The target is a DUF1801 domain-containing protein from Flavobacteriales.

Target sequence: MNFELEKQWRALQKKLGEKIGETPEINSILFVIGLQELNIEFNKLTKDQKVEVMHIGLCVIFTPQGYYKPIGRDQDGWIHFDTVKKFPKLDADEQEEIIKEAIVEYYEA

Starting nanobody, numbered sequentially along the chain: QVQLVESGGALVQPGGSLRLSCAASGFTVSDYPMRWYRQAPGKEREWVATILDFISITAYEDSVKGRFTISRDDARNTVYLQMNSLKPEDTAVYYCAKVRKYYSGPGGVESWGQGTQVTVSS

Predicted starting complex, target first:
């Protein structure tokens, strides 16, 4: 358990929760990050597109660490990523921790 | 050659449980986002659940959240959908889908399975 990371994570959740009106979990935060990258109005997204936006958020937070590289936008403005290096095998708790760390770093940059 | 084979669909009573399996060949399931979709008669295919590639982040359609769980078993190269507290509106053909690696936009499904029928009725 990374005590400093959990402190940073809870502070971030509280700060974002004030803007959103509820305390967000990982998936909600990834969705917000993906929306910011695409600059797409939330009301116009289908359910499938919301999943794609969440996936963009994931790619965005792991780009500075060298896992993903943006390769361009398609005709509709959707960004696409290439995998640069593979993640090591991690259990569920380890995966959650690296995601939280990447999200915290995204908002601190 | 990529193949996705769903199984586990059955007729169950409301409140029952089922576990769907999606056996994959021709690729490693942990390298790609995987999704479950469903299609009721006369309706468009709709997204149900996703599990993202290398990281097991999951997301669910609102009507199934808390009742359905997507997972995968890397050793068996299989994706699962555990369905609890089933309702008649869950009746559909359920499809496993392989999402294009490195794709983050609409139309990202690269391959579909043949589907497995789930019927929730008394």
């Amino acid at each position: 358990m990374n005590f400093e990371l959990e402190k940073q994570w809870r502070a971030l959740q509280k700060k974002l929760g004030e803007k959103i009106g509820e305390t967000p979990e990982i998936n909600s935060i990834l969705f917000v990050i993906g929306l910011q990258e695409l600059n797409i109005e939330f009301n116009k997204l289908t359910k499938d597109q919301k999943v794609e936006v969440m996936h963009i958020g994931l790619c965005v937070i792991f780009t500075p660490q060298g896992y993903y590289k943006p390769i361009g936008r398609d005709q509709d403005g959707w960004i696409h990523f290439d995998t640069v290096k593979k993640f090591p095998k991690l259990d569920a708790d380890e995966q959650e921790e690296i995601i939280k760390e990447a999200i915290v770093e995204y908002y601190e940059a | 050659q990529v193949q996705l084979v769903e199984s586990g669909g059955a007729l169950v009573q409301p409140g029952g449980s089922l576990r769907l399996s999606c056996a994959a060949s021709g690729f490693t399931v942990s390298d790609y986002p995987m999704r479950w979709y469903r299609q009721a008669p006369g309706k468009e295919r709709e997204w149900v659940a996703t599990i993202l590639d290398f990281i097991s982040i999951t997301a669910y359609e609102d009507s199934v959240k808390g009742r359905f769980t997507i997972s995968r078993d890397d050793a068996r190269n299989t994706v699962y959908l555990q369905m609890n507290s089933l309702k008649p509106e869950d009746t559909a053909v359920y499809y496993c889908a392989k999402v294009r690696k490195y794709y983050s936009g609409p139309g990202g499904v690269e391959s579909w399975g043949q589907g497995t029928q789930v019927t929730v009725s008394s």

Nothing here is measured in a laboratory: structures and outcomes alike are computed predictions.

## Trial 1: positions 54 and 102

With p.Phe54Asn + p.Tyr102Arg, predicted binding is improved, and this design becomes the parent for subsequent swaps. In CDR2, Asn54 keeps the phenylalanine's contact with target Phe87 and adds target Lys86, although binder Asp53 loses its hydrogen bond to target Tyr68. In CDR3, Tyr102 rests against target Phe81 and Asp82, whereas arginine forms a salt bridge with that aspartate and a backbone hydrogen bond to target His80. Charge pairing plausibly helps, but neither swap can be credited alone.

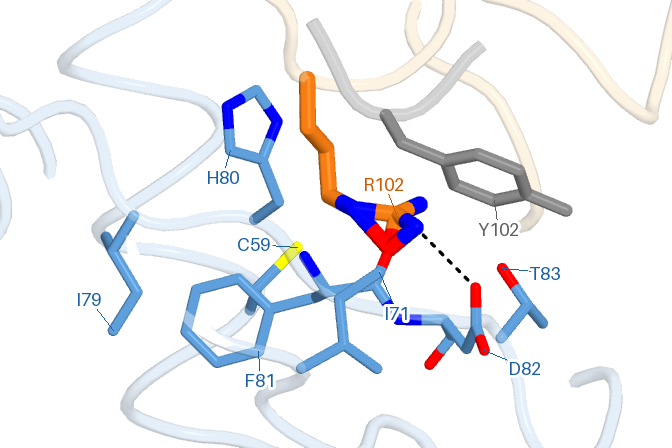
The p.Tyr102Arg swap, with the old side chain overlaid in gray, the new one in orange, and target residues including His80, Phe81 and Asp82 in blue. Each close-up shows one of several predicted models, with close polar atoms joined by dashes; the text goes by what most predictions agree on, which may be fewer bonds.

## Trial 2: position 99

The swap p.Val99Ser is predicted to be neutral, and the parent stays. Neither valine nor serine makes a lasting contact with the target from this CDR3 position, which probably explains why a polar side chain can replace a hydrophobic one.

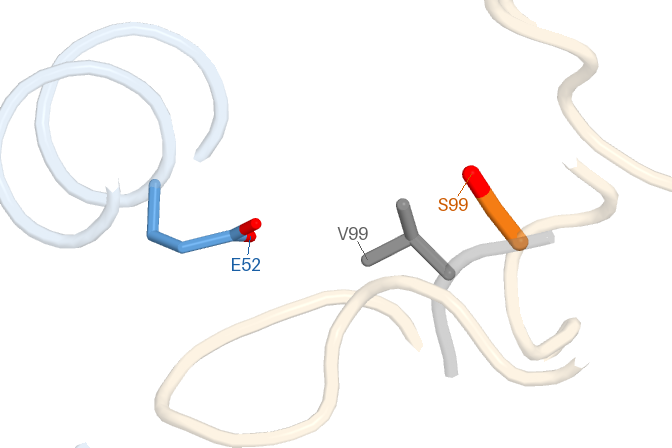
The p.Val99Ser swap, shown with target Glu52.

## Trial 3: position 57

Computed binding goes up sharply with p.Ile57Leu, which is carried forward. Isoleucine at this CDR2 position lies against target Ile99, while leucine meets target Met54 instead. Binder Ala59 also reaches that methionine, and binder Ile55 gains target Phe62. Since the two isomers differ in branching rather than size, the gain probably reflects a better fit to this hydrophobic surface.

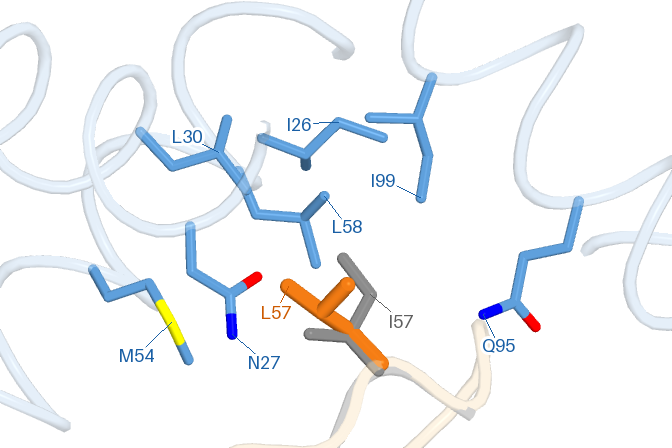
The p.Ile57Leu swap among target residues including Met54, Leu58 and Ile99.

## Trial 4: position 103

Predicted binding is essentially unchanged by p.Tyr103Arg, so it is not kept. The parent's CDR3 tyrosine contacts target Glu52, Trp78 and His80, with a backbone hydrogen bond to the histidine. Arginine exchanges these for a salt bridge with target Asp82. Either the trade is even, or neither arrangement contributes much.

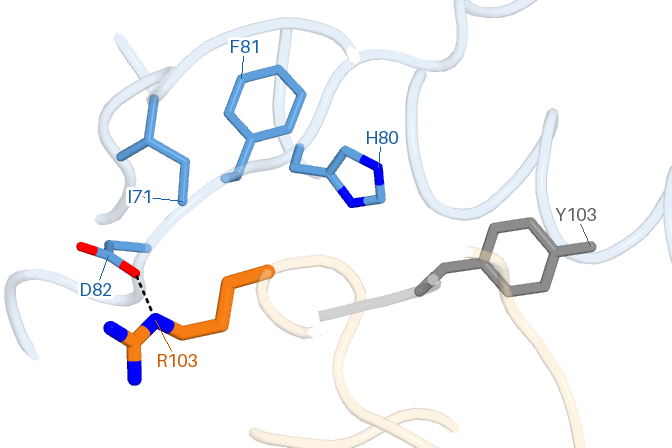
The p.Tyr103Arg swap with target Ile71, His80, Phe81 and Asp82.

## Trial 5: positions 52 and 101

The p.Leu52Ile + p.Lys101Tyr variant scores below the parent and is dropped. Binder residue 52 contacts target His55 in both forms, and Tyr101 only grazes target His80 where lysine has no stable partner. Nearby, binder Asn54 loses a hydrogen bond to target Tyr68, and binder Leu57 leaves target Met54, although binder Pro33 gains target His55. Isoleucine's branching near the backbone may disturb CDR2, but the two swaps cannot be separated.

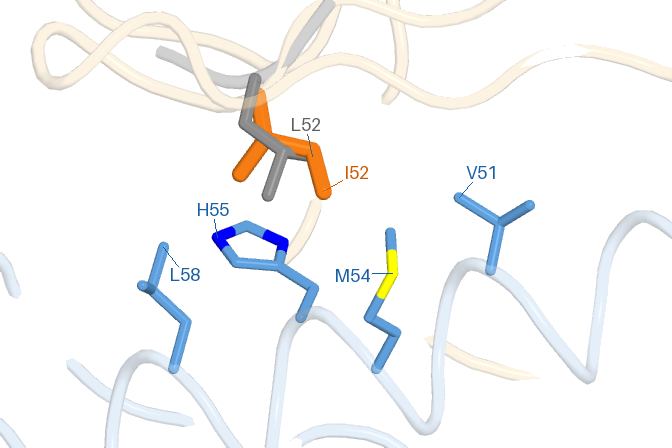
The p.Leu52Ile swap with target Val51, Met54, His55 and Leu58.

## Trial 6: position 55

The design carrying p.Ile55Phe is expected to be a much weaker binder, and the parent stands. Isoleucine in this part of CDR2 nestles among target Leu58, Phe62, Phe87, Gln95 and Ile99, of which phenylalanine retains only Phe87. Binder Asn54 also loses its hydrogen bond to the target backbone, and binder Leu57 its contact with target Met54. The rigid ring appears too bulky for the pocket and may displace its neighbours.

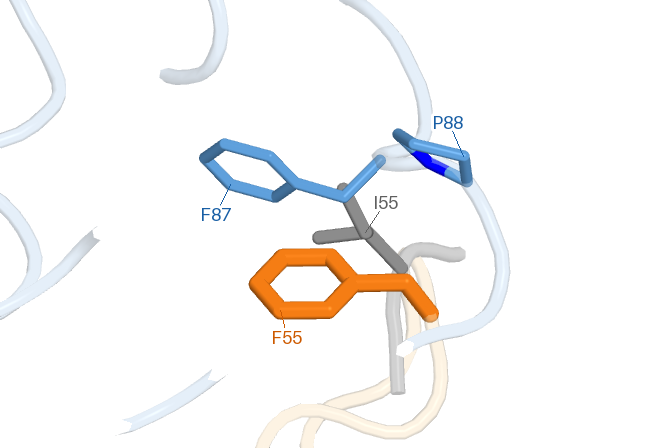
The p.Ile55Phe swap beside target Phe87 and Pro88.

## Trial 7: position 50

With p.Thr50Trp, computed binding goes down steeply, and the swap is discarded. The CDR2 threonine touches target Val51, and tryptophan extends this to target Met54 and His55. However, binder Tyr37 in the framework loses its hydrogen bond and packing with target Asp48, and binder Ile55 parts from target Leu58. The large indole may make its own contacts at the cost of the surrounding fit.

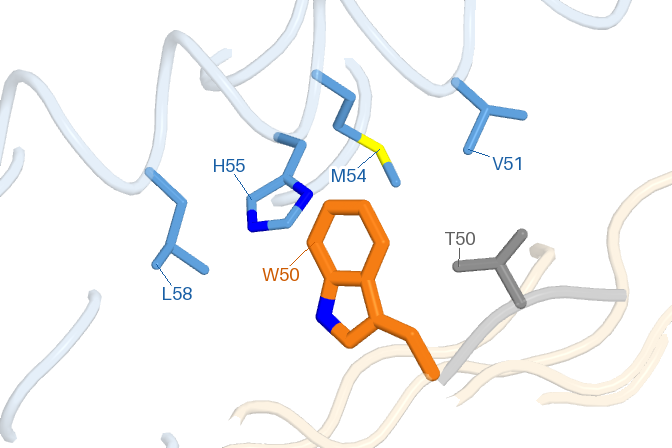
The p.Thr50Trp swap with target Val51, Met54, His55 and Leu58.

## Trial 8: position 54

The swap p.Asn54Ser is predicted to be strongly deleterious and is not retained. In the current parent, asparagine lies against target Lys86 and Phe87 and hydrogen-bonds to both target Tyr68 and the backbone of target Phe87. Serine only brushes those aromatic residues. Polarity alone therefore seems insufficient, and the amide's reach and bonding geometry probably matter.

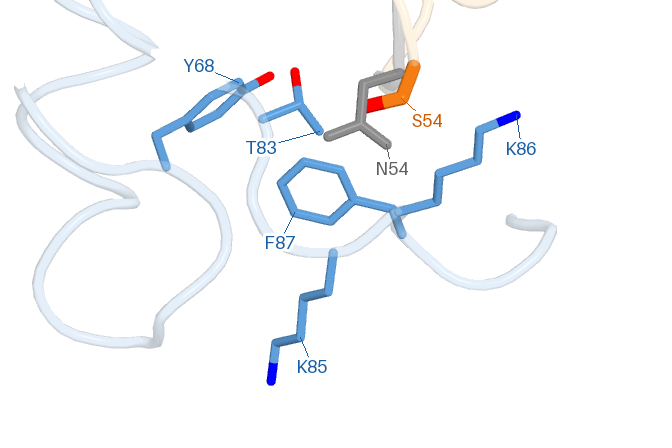
The p.Asn54Ser swap with target residues including Tyr68, Lys86 and Phe87.

## Trial 9: positions 55 and 103

The combination p.Ile55Leu + p.Tyr103Arg scores about level with the parent, which remains in place. Leu55 reaches the same target residues as isoleucine. Arg103 keeps only a marginal contact with target His80, while binder Gly105 gains a backbone hydrogen bond to target Asp74. Because the arginine is also neutral alone, the pocket around binder position 55 appears to accept either aliphatic isomer.

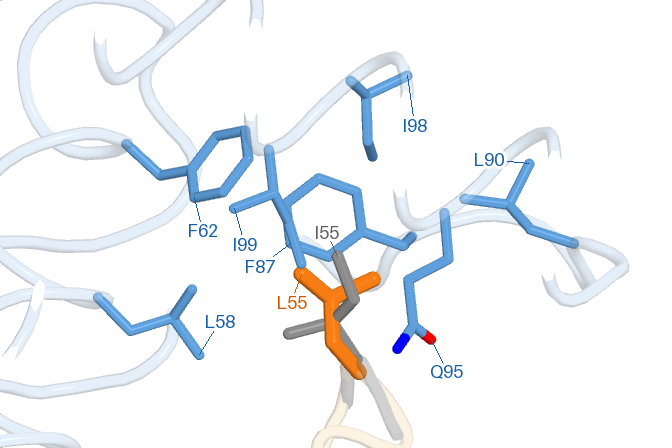
The p.Ile55Leu swap among target residues including Leu58, Phe62, Phe87 and Ile99.

## Trial 10: position 107

Computed binding holds steady with p.Gly107Glu, and the parent is kept. This CDR3 glycine scarcely meets target Glu52, and glutamate finds no consistent partner, although binder Ser104 now contacts that target residue. The added charge presumably lies outside the interface.

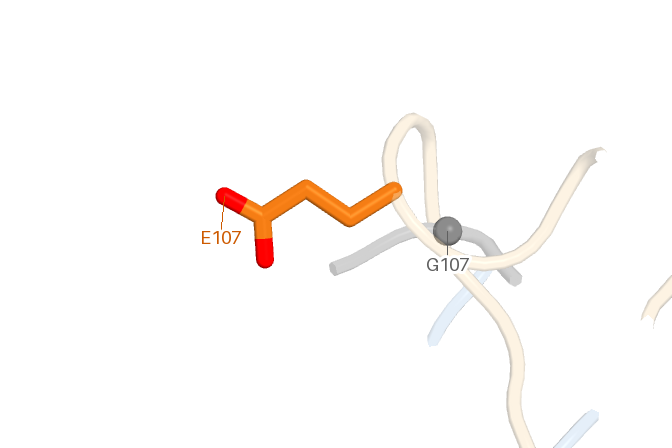
The p.Gly107Glu swap, with no target residue close enough to be drawn.

## Trial 11: positions 50 and 102

Predicted binding is greatly reduced by p.Thr50Ser + p.Arg102Ala, so neither swap is adopted. Serine lacks threonine's methyl group and almost loses touch with target Val51. Alanine still contacts target Asp82 but gives up arginine's salt bridge to it, along with the contact with target Ile71. Either loss could explain the decline, and a new hydrogen bond from binder Asp53 to target His55 evidently does not compensate.

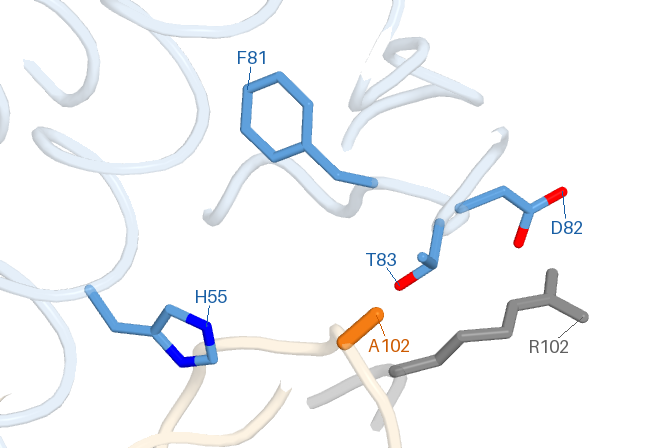
The p.Arg102Ala swap with target His55, Phe81, Asp82 and Thr83.

## Trial 12: position 103

The swap p.Tyr103Phe is predicted to be neutral, leaving the parent as it is. Phenylalanine keeps the backbone hydrogen bond to target His80 but not tyrosine's packing against target Glu52, Trp78 and His80. Binder Pro106 meanwhile gains target Gln49. The tyrosine hydroxyl seems dispensable.

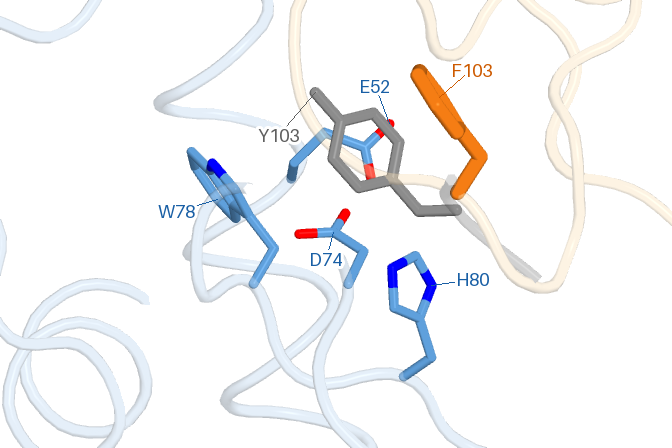
The p.Tyr103Phe swap with target Glu52, Asp74, Trp78 and His80.

## Trial 13: position 103

With p.Tyr103Ala, predicted binding is again about the same, and tyrosine stays. Removing the ring leaves only a faint contact with target His80. Together with the arginine and phenylalanine results, this suggests that the side chain contributes little, however well connected it looks in the parent.

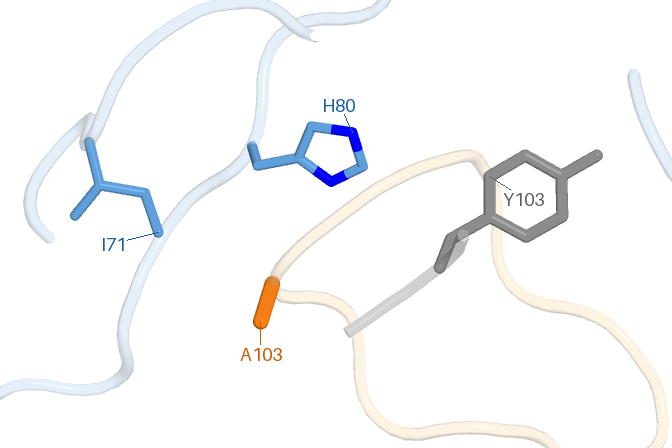
The p.Tyr103Ala swap near target Ile71 and His80.

## Trial 14: positions 35 and 56

The p.Arg35His + p.Ser56Lys variant is expected to bind about as well as the parent and does not replace it. In CDR1, Arg35 forms salt bridges with target Asp48 and Glu52, whereas histidine hardly reaches the aspartate. Lys56 preserves serine's backbone hydrogen bond to target Gln95, an interaction that needs no particular side chain. New contacts, from binder Trp47 to target Asp48 and binder Ala59 to target Val51, may offset the lost bridges, but the contacts do not clearly explain the tolerance.

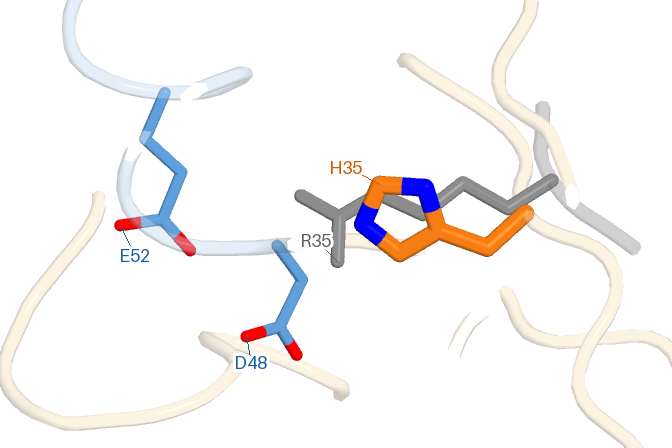
The p.Arg35His swap with target Asp48 and Glu52.

## Trial 15: positions 54 and 103

The pair p.Asn54Phe + p.Tyr103Phe scores far below the parent and is set aside. Phe54 touches target Phe87 and makes a backbone hydrogen bond to target Gln95, but loses asparagine's bonds to target Tyr68 and Phe87. Phe103 still lies against target Glu52 and His80. Since p.Tyr103Phe is neutral alone, position 54 is the likely cause, consistent with the cost of replacing its amide in trial 8.

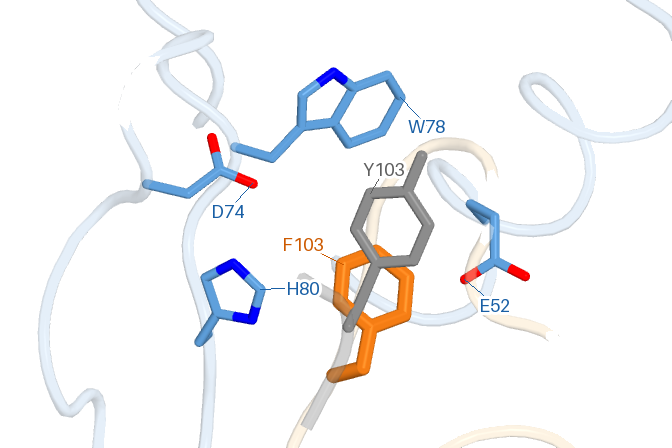
The p.Tyr103Phe swap in the paired variant, with target Glu52, Asp74, Trp78 and His80.

## Trial 16: position 59

Computed binding goes down markedly with p.Ala59His, and the parent is retained. The CDR2 alanine sits against target Met54. Histidine adds contacts with target Asn27 and Leu30 and hydrogen-bonds to target Asn27 and His55, but the nanobody shifts on the target. Binder Asp31 loses its salt bridge to target Lys86, and binder Tyr37 separates from target Asp48. The larger residue apparently fits only by unseating other parts of the interface.

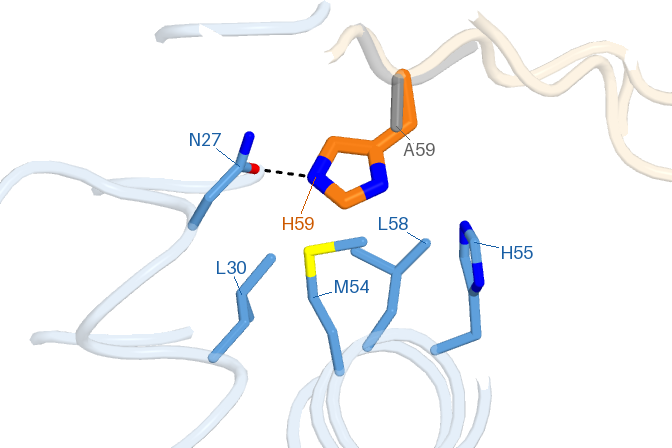
The p.Ala59His swap among target residues including Asn27, Leu30, Met54 and His55.

## Trial 17: position 33

The swap p.Pro33Arg is predicted to be beneficial and is kept. The CDR1 proline only skims target His55, while arginine lies against target His55 and Glu52 and forms a salt bridge with the glutamate. Other contacts rearrange: binder Leu52 gains target Met54 as binder Ala59 loses it, and binder Ile55 leaves target Phe62. A long, positive side chain probably suits this position because it reaches the acidic face of the target helix.

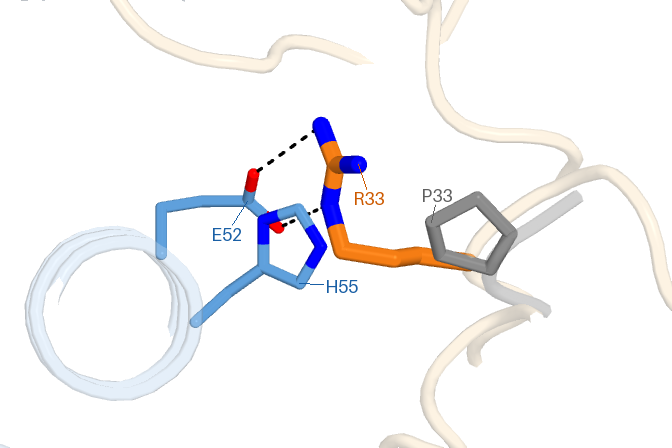
The p.Pro33Arg swap with target Glu52 and His55.

## What the predictions favor

The best design carries p.Pro33Arg + p.Phe54Asn + p.Ile57Leu + p.Tyr102Arg. It is expected to be a much stronger binder than the starting nanobody, and its interface is modelled with confidence.

Final sequence: QVQLVESGGALVQPGGSLRLSCAASGFTVSDYRMRWYRQAPGKEREWVATILDNISLTAYEDSVKGRFTISRDDARNTVYLQMNSLKPEDTAVYYCAKVRKRYSGPGGVESWGQGTQVTVSS

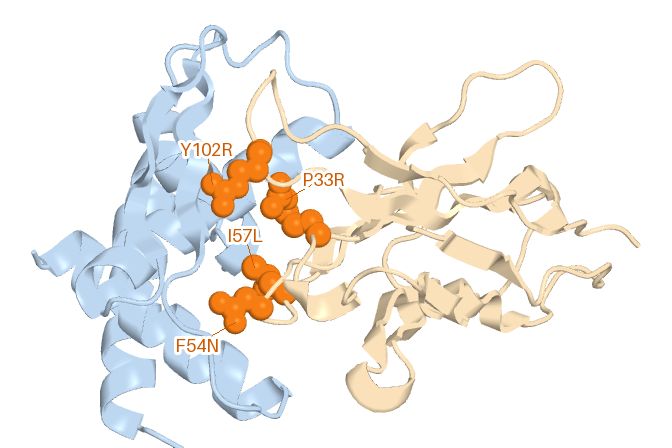
The whole final complex, with the target in pale blue, the binder in pale orange, and side chains that differ from the start as orange spheres.

The predictions favor a closely fitted CDR2 above all. Binder position 54 prefers asparagine, whose amide can bond to target Tyr68 and the backbone of target Phe87. Binder position 55 takes isoleucine or leucine in the pocket around target Leu58, Phe87 and Ile99, and binder position 57 prefers leucine against target Met54. The compact Thr50 and Ala59 of the binder are best preserved.

Around this core, the predictions favor positive side chains facing target carboxylates: binder Arg33 opposite target Glu52, and probably binder Arg102 opposite target Asp82, although position 102 is never varied alone. Not every salt bridge appears necessary, since those of binder Arg35 disappear without net cost in a paired swap. Binder positions 99, 103 and 107 tolerate the replacements tried but gain nothing from them.

The changes to avoid are bulky rings at binder positions 50, 55 and 59, and loss of the amide at binder position 54. On this target, extra contacts at one residue can accompany much weaker predicted binding when the surrounding fit is disturbed.